# Mutating a nanobody against a Streptomyces HAD family hydrolase

The target is a HAD family hydrolase from Streptomyces: MDQQPSGTPSTVTPAAVPGPAEPPPPPVVAVAAAAERAAPAGDTWDGAHIVWDWNGTLLHDIDVVLEATNASFHEIGMPPITLEHYRELYCVPIPRFYQRLLGRVPSAAEWEVMDGAFHRHYFARCERAELAADCADLLAGWTAGGGTQSVCSLAPHDRLLPWVARLGIERHFVRIDGDLGTGTREGKAAAMARHVTELPGVSAERTVVIGDAADDARAARHAGAKAVLYSGGSHSRASLEKVGVPVVDTLTEAVAVARTLVV

The starting nanobody, numbered sequentially along its chain like the target, is: QVQLVESGGGLVQAGGSLRLSCAASGYLSINAAIGWFRQAPGKEREGVAAMSWEVGITLYADSVKGRFTISRDKGKNTVYLQMDSLKPEDTATYYCAARDLFGPEYSERQWGQGTQVTVSS

In silico complex, binder last:
Amino acid sequence: MDQQPSGTPSTVTPAAVPGPAEPPPPPVVAVAAAAERAAPAGDTWDGAHIVWDWNGTLLHDIDVVLEATNASFHEIGMPPITLEHYRELYCVPIPRFYQRLLGRVPSAAEWEVMDGAFHRHYFARCERAELAADCADLLAGWTAGGGTQSVCSLAPHDRLLPWVARLGIERHFVRIDGDLGTGTREGKAAAMARHVTELPGVSAERTVVIGDAADDARAARHAGAKAVLYSGGSHSRASLEKVGVPVVDTLTEAVAVARTLVV
Amino acid sequence: QVQLVESGGGLVQAGGSLRLSCAASGYLSINAAIGWFRQAPGKEREGVAAMSWEVGITLYADSVKGRFTISRDKGKNTVYLQMDSLKPEDTATYYCAARDLFGPEYSERQWGQGTQVTVSS
Repeated sequence: MDQQPSGTPSTVTPAAVPGPAEPPPPPVVAVAAAAERAAPAGDTWDGAHIVWDWNGTLLHDIDVVLEATNASFHEIGMPPITLEHYRELYCVPIPRFYQRLLGRVPSAAEWEVMDGAFHRHYFARCERAELAADCADLLAGWTAGGGTQSVCSLAPHDRLLPWVARLGIERHFVRIDGDLGTGTREGKAAAMARHVTELPGVSAERTVVIGDAADDARAARHAGAKAVLYSGGSHSRASLEKVGVPVVDTLTEAVAVARTLVV
Repeated sequence: QVQLVESGGGLVQAGGSLRLSCAASGYLSINAAIGWFRQAPGKEREGVAAMSWEVGITLYADSVKGRFTISRDKGKNTVYLQMDSLKPEDTATYYCAARDLFGPEYSERQWGQGTQVTVSS
């Protein structure tokens, strides 16, 4: 059996800029140049690492997830729901989420039909999902600043690896781990700890996990790493804010926060 | 993958009781459901009872409500089916099964080998 990855974050800025107090009005020309160069130069994230989650983080699949949810509802005669309504009620574990959506405990037959419809719909259409906005540029930028990065996901590995390659971003990662499906399956926390431990030259204290769910933050803590949560997946921003780590609304903000956490 | 091993089947007279066990080796996620299916000769496999692993939400087929009880022991990674007031119609091979529900990451149900329950009249 598989675990659900997930998760979504919010916004902070990079480290503070040293600078003089309000400068005298020098020759006006010199003032503008000096002010623009006050940003913290020399900050580096050499030796820093990002571990990315897949579903709901690098992969923007929430629209397909919502469509699959609505396909489940169709099988039992329920009207479709909006993404706003989905996120308003979303919670883990997922069986409780469906109980909340329906306002009752579904019958055993209803569970079977809905779960089957969800999986058929999702897997027939999941390759339509695209990367989250600006993802390729953000991956390139992190590497350009001296960082390394990897993917740790509970998605099946034999599906994950070709997917990452098909979306054209495989080259950015020093390691991509999905669920291998062999032997005893691990939970997200154990998988994250092993993933980080096995990365050569990576310090957990200078590692940031970016994901879309509280489970990603717990996995980061278990591995001794830091976390940022991204709000582009199934969870509402309000529910993520209760976790106690930074929450961002874009991956651009997630990387900016990651840079401040690893200095 | 989780591996599932059933035990506790056997022969019992109508009105009797049996307790089936399903031991899971490996991790069961917070979204997992684990439960029991049965298949009588010449019939399709049908769901009997299921439980969400983490929170304990239970589901029963109408034909067994009030007679069967599903439960779990998280410490032993085991799910139980207490079957009371057994009827000849309950005669079947009983299978333990587990799967994460509604998850984009994992879809295949894992099955045990089955245990025979025979209810004589």

Every structure here, and every gain, loss or lack of change in affinity, comes from computation rather than measurement.

1. What happens if we make R99W and Y106L in the binder's CDR3? Predicted affinity falls sharply, and the starting design remains the template, the best design so far. Binder Arg99 forms a salt bridge with target Asp115, while Tyr106 only grazes target His119 and Pro156. The candidate has no reliable binding pose; losing the salt bridge is a plausible cause, though neither mutation is tested alone.

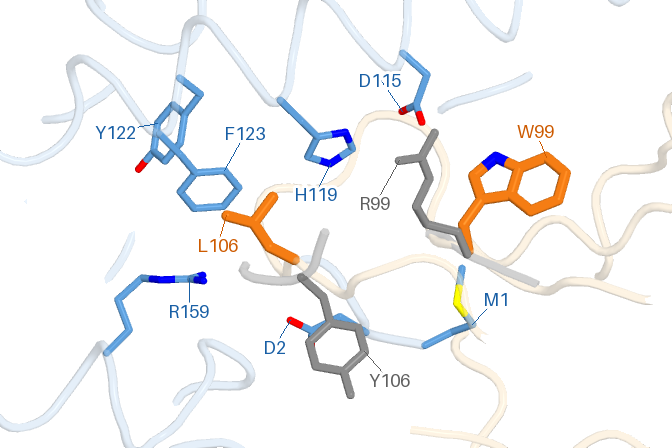
R99W and Y106L with target Asp115, His119 and Tyr122, showing old side chains in gray, new ones in orange and target residues in blue. Only one of the repeated predictions is pictured each time, with dashes for its possible hydrogen bonds; the text goes by what most predictions agree on, which may be fewer bonds.

2. What about reversing a CDR3 charge with E105R? Predicted affinity rises, and this candidate becomes the template. The glutamate lay against target Leu154 and Ala155; in a shifted pose, the arginine meets target Pro156 and pairs with Asp158, despite the target's nearby Arg159. Either the new salt bridge or the removal of a negative charge near Asp158 could account for the gain.

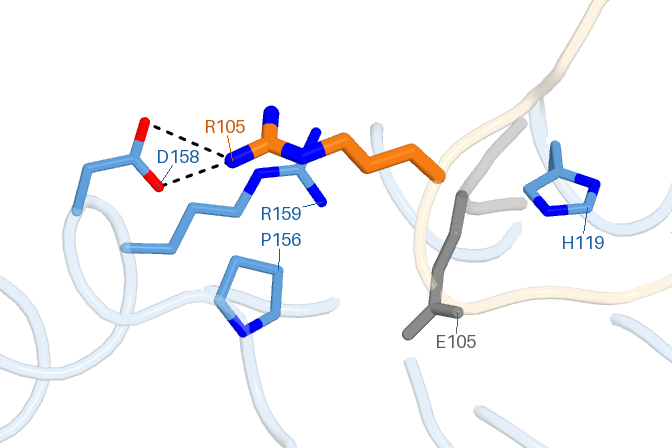
E105R with target Pro156, Asp158 and Arg159.

3. How does I30T in CDR1 fare? It is expected to reduce affinity greatly and is dropped. Binder Ile30 rests on target Pro93, whereas the threonine candidate cannot be placed with confidence. A hydroxyl group may be a poor partner for that nonpolar ring.

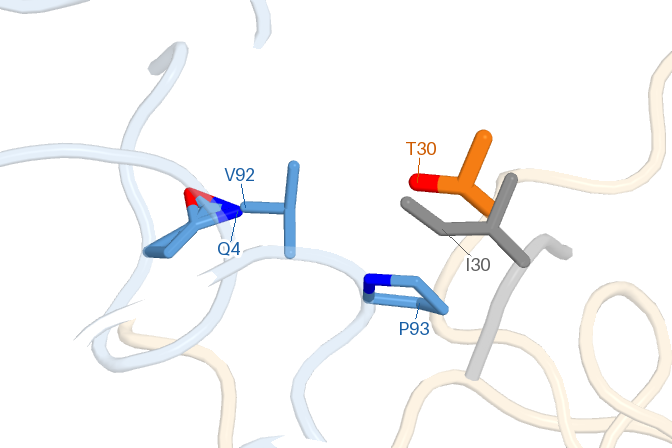
I30T with target Val92 and Pro93.

4. Suppose CDR3 takes two serines, R99S and F102S? Predicted affinity decreases steeply, so the template stays. Binder Arg99 bridges to target Glu112 and Asp115, and Phe102 nestles among target Ile94, Tyr98, Trp111, Met114, Asp115 and Phe118. Serine offers neither charge nor hydrophobic bulk, so either loss could explain why no convincing pose emerges.

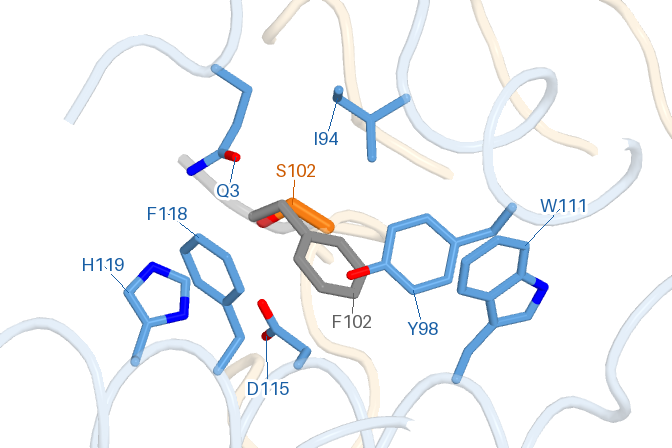
F102S with target Ile94, Tyr98, Trp111 and Phe118.

5. What does another CDR3 charge reversal, D100K, do? Predicted affinity falls a long way, and the lysine is not kept. In this template, binder Asp100 only brushes target Asp115, yet the candidate has no dependable pose. So faint a contact does not explain the result.

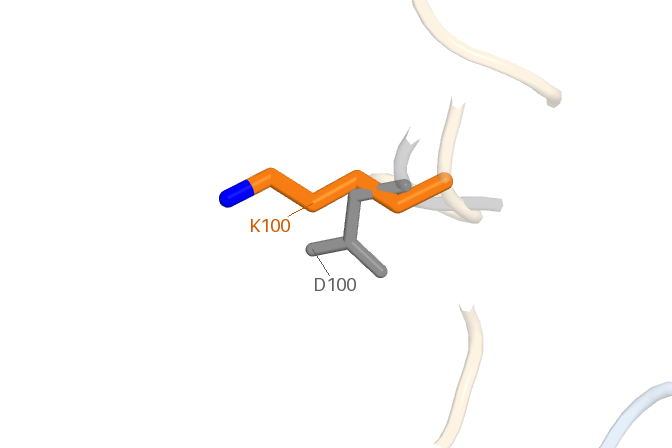
D100K, with no target residue near enough to be drawn.

6. Where do S52L in CDR2 and G103S in CDR3 take us? They are expected to enhance affinity, and both enter the template. Binder Leu52 keeps the serine's contact with target Pro95 and also reaches Trp111, while binder Ser103 preserves a backbone hydrogen bond to target His119. The pose shifts, bringing binder Leu59 back against Trp111 too. Better coverage of this nonpolar patch may help, although the credit belongs to the pair.

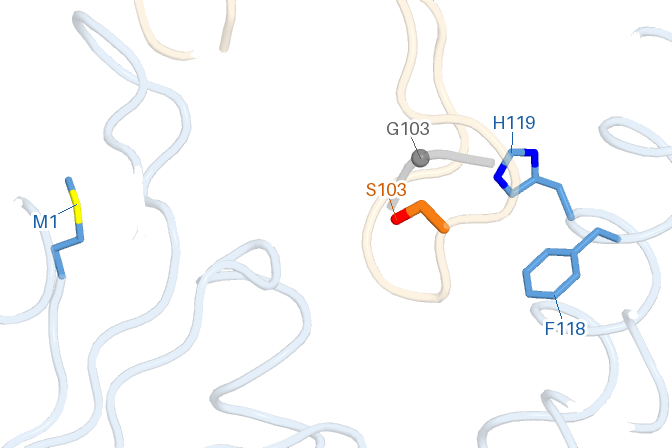
G103S with target Phe118 and His119.

7. And if CDR3 receives D100V and P104T? Predicted affinity increases, giving a new template. Binder Asp100, by now in a salt bridge with target Arg185, becomes a valine that scarcely reaches target Asp115. Binder Thr104 retains the proline's contact with target Tyr122 and adds Phe118. The added aromatic contact may outweigh the lost bridge, but the two effects cannot be separated.

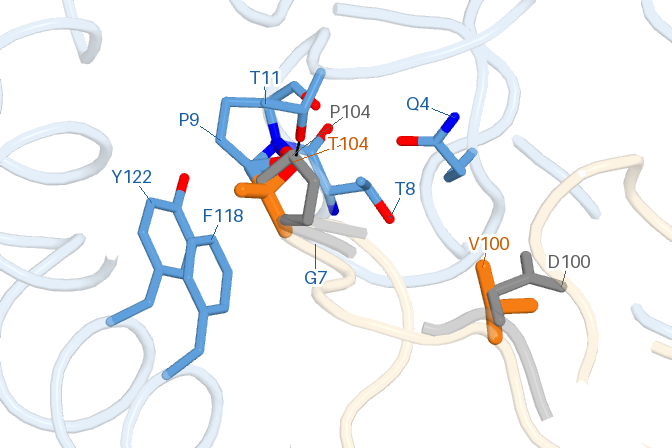
D100V and P104T with target Gln4, Phe118 and Tyr122.

8. What comes of I30P in CDR1 with V55I in CDR2? Predicted affinity hardly moves, and the template stands. Binder Ile30 covers target Val92 and Pro93, whereas proline only skims Pro93. Binder Ile55 keeps the valine's contact with target Arg96 and gains Pro95, which binder Leu52 gives up. These changes may cancel.

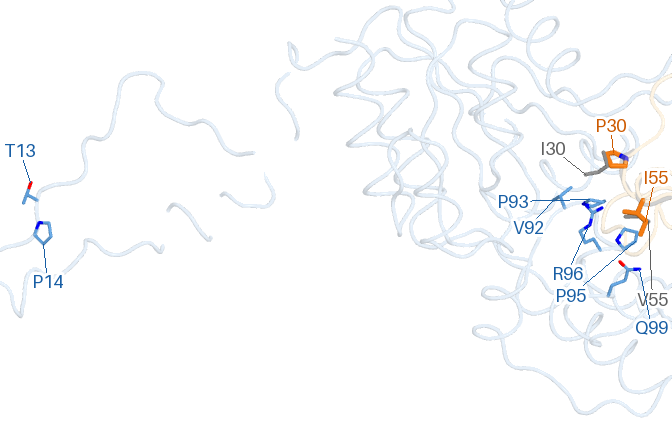
I30P and V55I with target Val92, Pro93, Pro95 and Arg96.

9. What if V55I is paired with R109Y in CDR3? Predicted affinity is about the same, so neither is adopted. Binder Ile55 adds target Pro93 to its Arg96 contact. In the shifted pose, binder Tyr109 merely grazes target Pro5, and the salt bridges from binder positions 99 and 109 to target Glu112 both disappear. That suggests they are dispensable, at least in this combination.

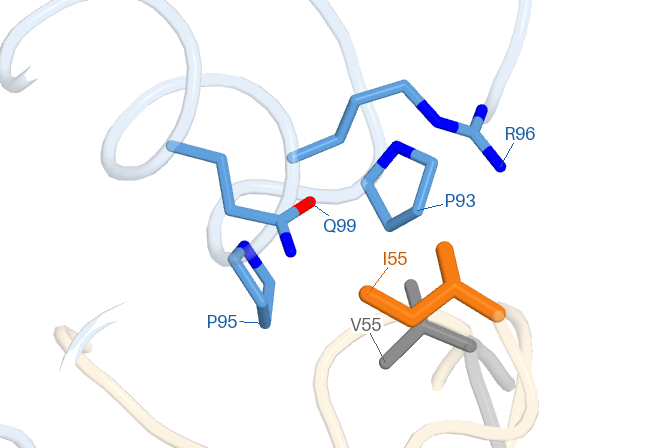
V55I with target Pro93, Pro95 and Arg96.

10. How do two acids, L52E in CDR2 and T104D in CDR3, perform? Predicted affinity decreases heavily, and both are discarded. Binder Leu52 lies on target Pro95 and Trp111, and binder Thr104 on target Phe118 and Tyr122; the candidate yields no trustworthy pose. Burying a carboxylate against either set of rings would probably be costly, since it sheds water without gaining a partner charge.

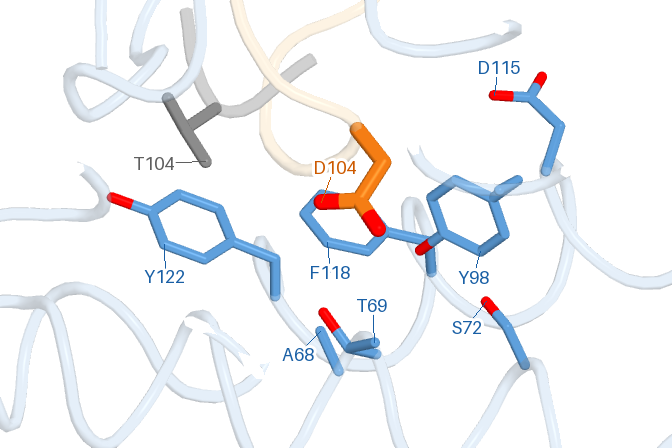
T104D with target Asp115, Phe118 and Tyr122.

11. What should we expect from N31F in CDR1 and R105T in CDR3? A large fall in predicted affinity rules the pair out. Binder Phe31 spreads over target Val92, Pro93 and Ile94, but lacks the asparagine's hydrogen bond to the Ile94 backbone. Binder Thr105 holds target Ala155 and loses the Leu154 contact that arginine makes in this template. The pose also shifts, costing binder Tyr27, Ile30 and Glu54 some packing, and either mutation could be responsible.

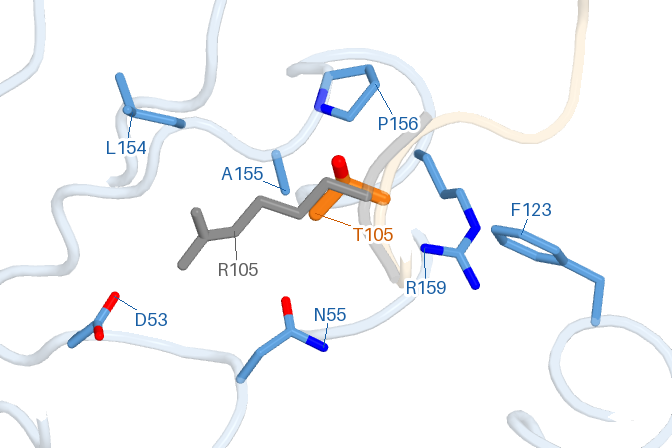
R105T with target Leu154, Ala155 and Pro156.

12. What is the effect of V100I and S103V in CDR3? They are expected to reduce affinity substantially and are left behind. Binder position 100 stays marginal, while Val103 makes a backbone hydrogen bond to target His119 where serine lightly touched target Phe118, Tyr122 and Phe123. As the pose moves, binder Tyr106 loses target Pro156 and Asp179, and binder Tyr27 loses target Arg185. The extra bulk may displace the loop.

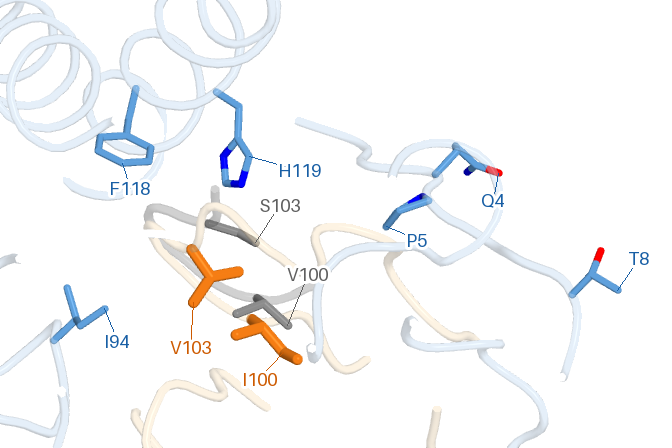
V100I and S103V with target Ile94, Phe118 and His119.

13. How about the CDR3 neighbours R105N and Y106F? Predicted affinity holds roughly steady, and the template is retained. In a shifted pose, binder Asn105 keeps target Ala155, loses Leu154 and gains a backbone hydrogen bond to Arg159. Binder Phe106 lacks the tyrosine's hydrogen bond to target Asp179, but keeps Pro156, reaches Arg185 and bonds through its backbone to His119. The new contacts seem to compensate, so arginine at 105 appears replaceable.

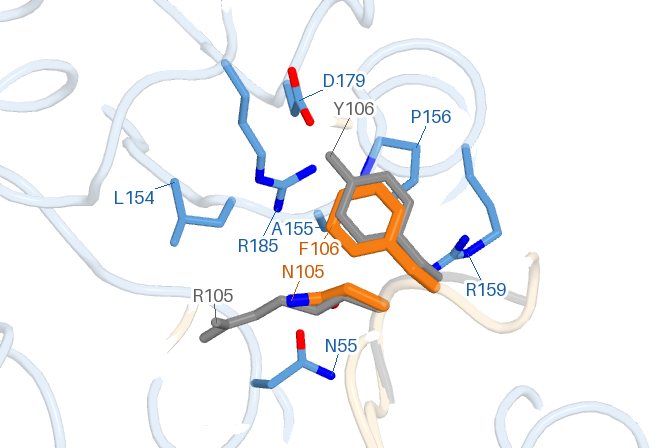
R105N and Y106F with target Ala155, Pro156, Arg159 and Asp179.

14. What follows from Y27I and I30M in CDR1? There is no clear change in predicted affinity, and neither is carried forward. Binder Ile27 keeps the tyrosine's contact with target Arg185 but not Gly187, while binder Met30 covers target Val92 and Pro93 as isoleucine did. With proline also tolerated and threonine not, nonpolar character may matter more than shape at position 30.

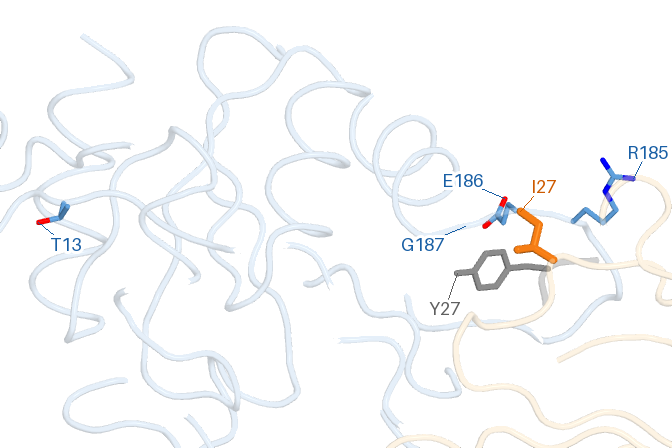
Y27I with target Arg185, Glu186 and Gly187.

15. What do L59Q in CDR2 and L101F in CDR3 bring? Predicted affinity falls markedly, leaving the template in place. Binder Gln59 keeps target Ala108 and hydrogen bonds to the target Pro106 backbone, but loses the leucine's contact with Trp111. Binder Phe101 extends beyond target Asp115 to Pro95 and Trp111, while binder Leu52 loses Trp111 as well. Perhaps the new ring is a poor substitute for the leucines there, though neither mutation is isolated.

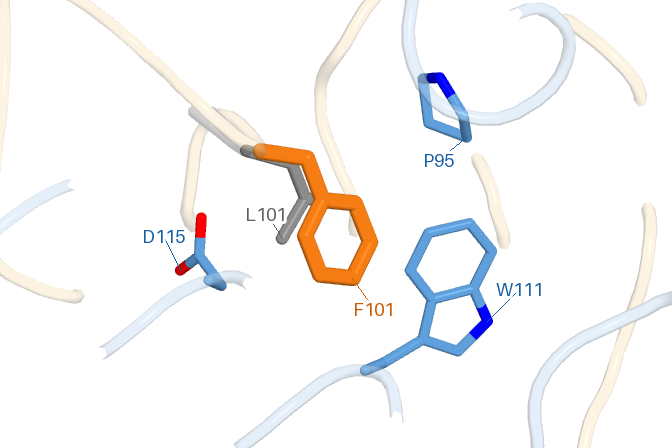
L101F with target Pro95, Trp111 and Asp115.

16. What does V55I do alone? Predicted affinity is essentially unchanged, so valine stays. The isoleucine trades target Arg96 for Pro93; binder Ile57 gains target Val105, and binder Leu52 loses target Pro95. The extra carbon seems only to redistribute the packing.

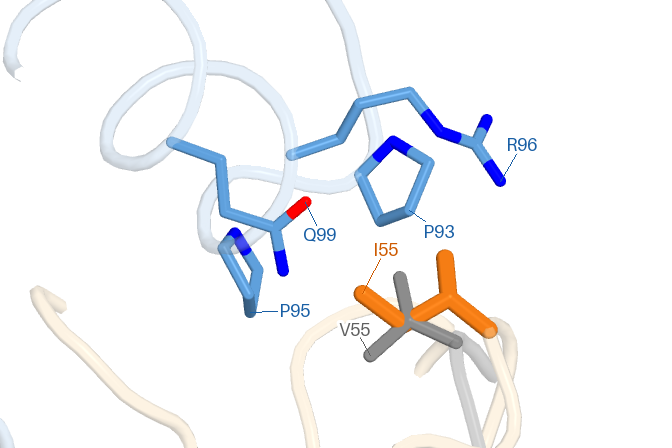
V55I with target Pro93, Pro95, Arg96 and Gln99.

The best design overall is candidate 7, which carries S52L, D100V, G103S, P104T and E105R. Its interface is confidently modelled, and its predicted affinity is far above that of the start. Its sequence is: QVQLVESGGGLVQAGGSLRLSCAASGYLSINAAIGWFRQAPGKEREGVAAMLWEVGITLYADSVKGRFTISRDKGKNTVYLQMDSLKPEDTATYYCAARVLFSTRYSERQWGQGTQVTVSS

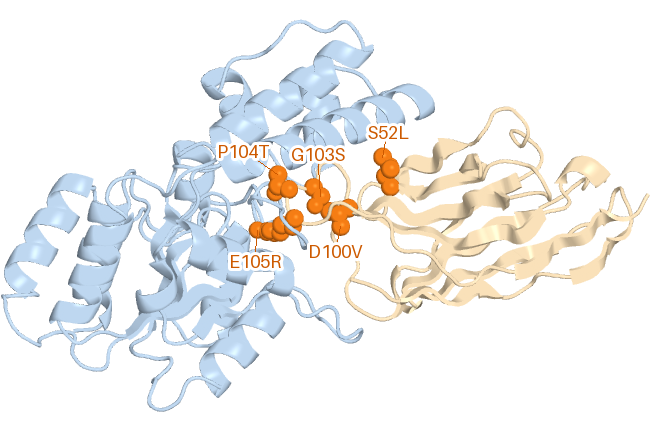
The final complex, with the target pale blue, the binder pale orange and side chains that differ from the start as orange spheres.

So what does this target want from a binder? The predictions favor a CDR3 with aromatic Phe102 in the target's hydrophobic pocket around Tyr98, Trp111 and Phe118, and positively charged Arg99 beside target Asp115, although neither was mutated alone. They also favor leucines at binder positions 52 and 59 against target Trp111, a small uncharged residue at 104 against target Phe118 and Tyr122, a nonpolar residue at 30 near target Pro93, and probably a hydrogen-bonding side chain at 31 for the target Ile94 backbone.

At binder position 105, arginine is predicted to do better than glutamate, and asparagine is tolerated alongside Y106F. Binder positions 27, 55 and 109 also allow some variation. The predictions disfavor threonine at 30 and lysine at 100. On the less direct evidence of paired mutations, they also argue against acids facing the target's nonpolar rings and against extra bulk at binder positions 31, 100, 101 and 103, even where it makes new contacts.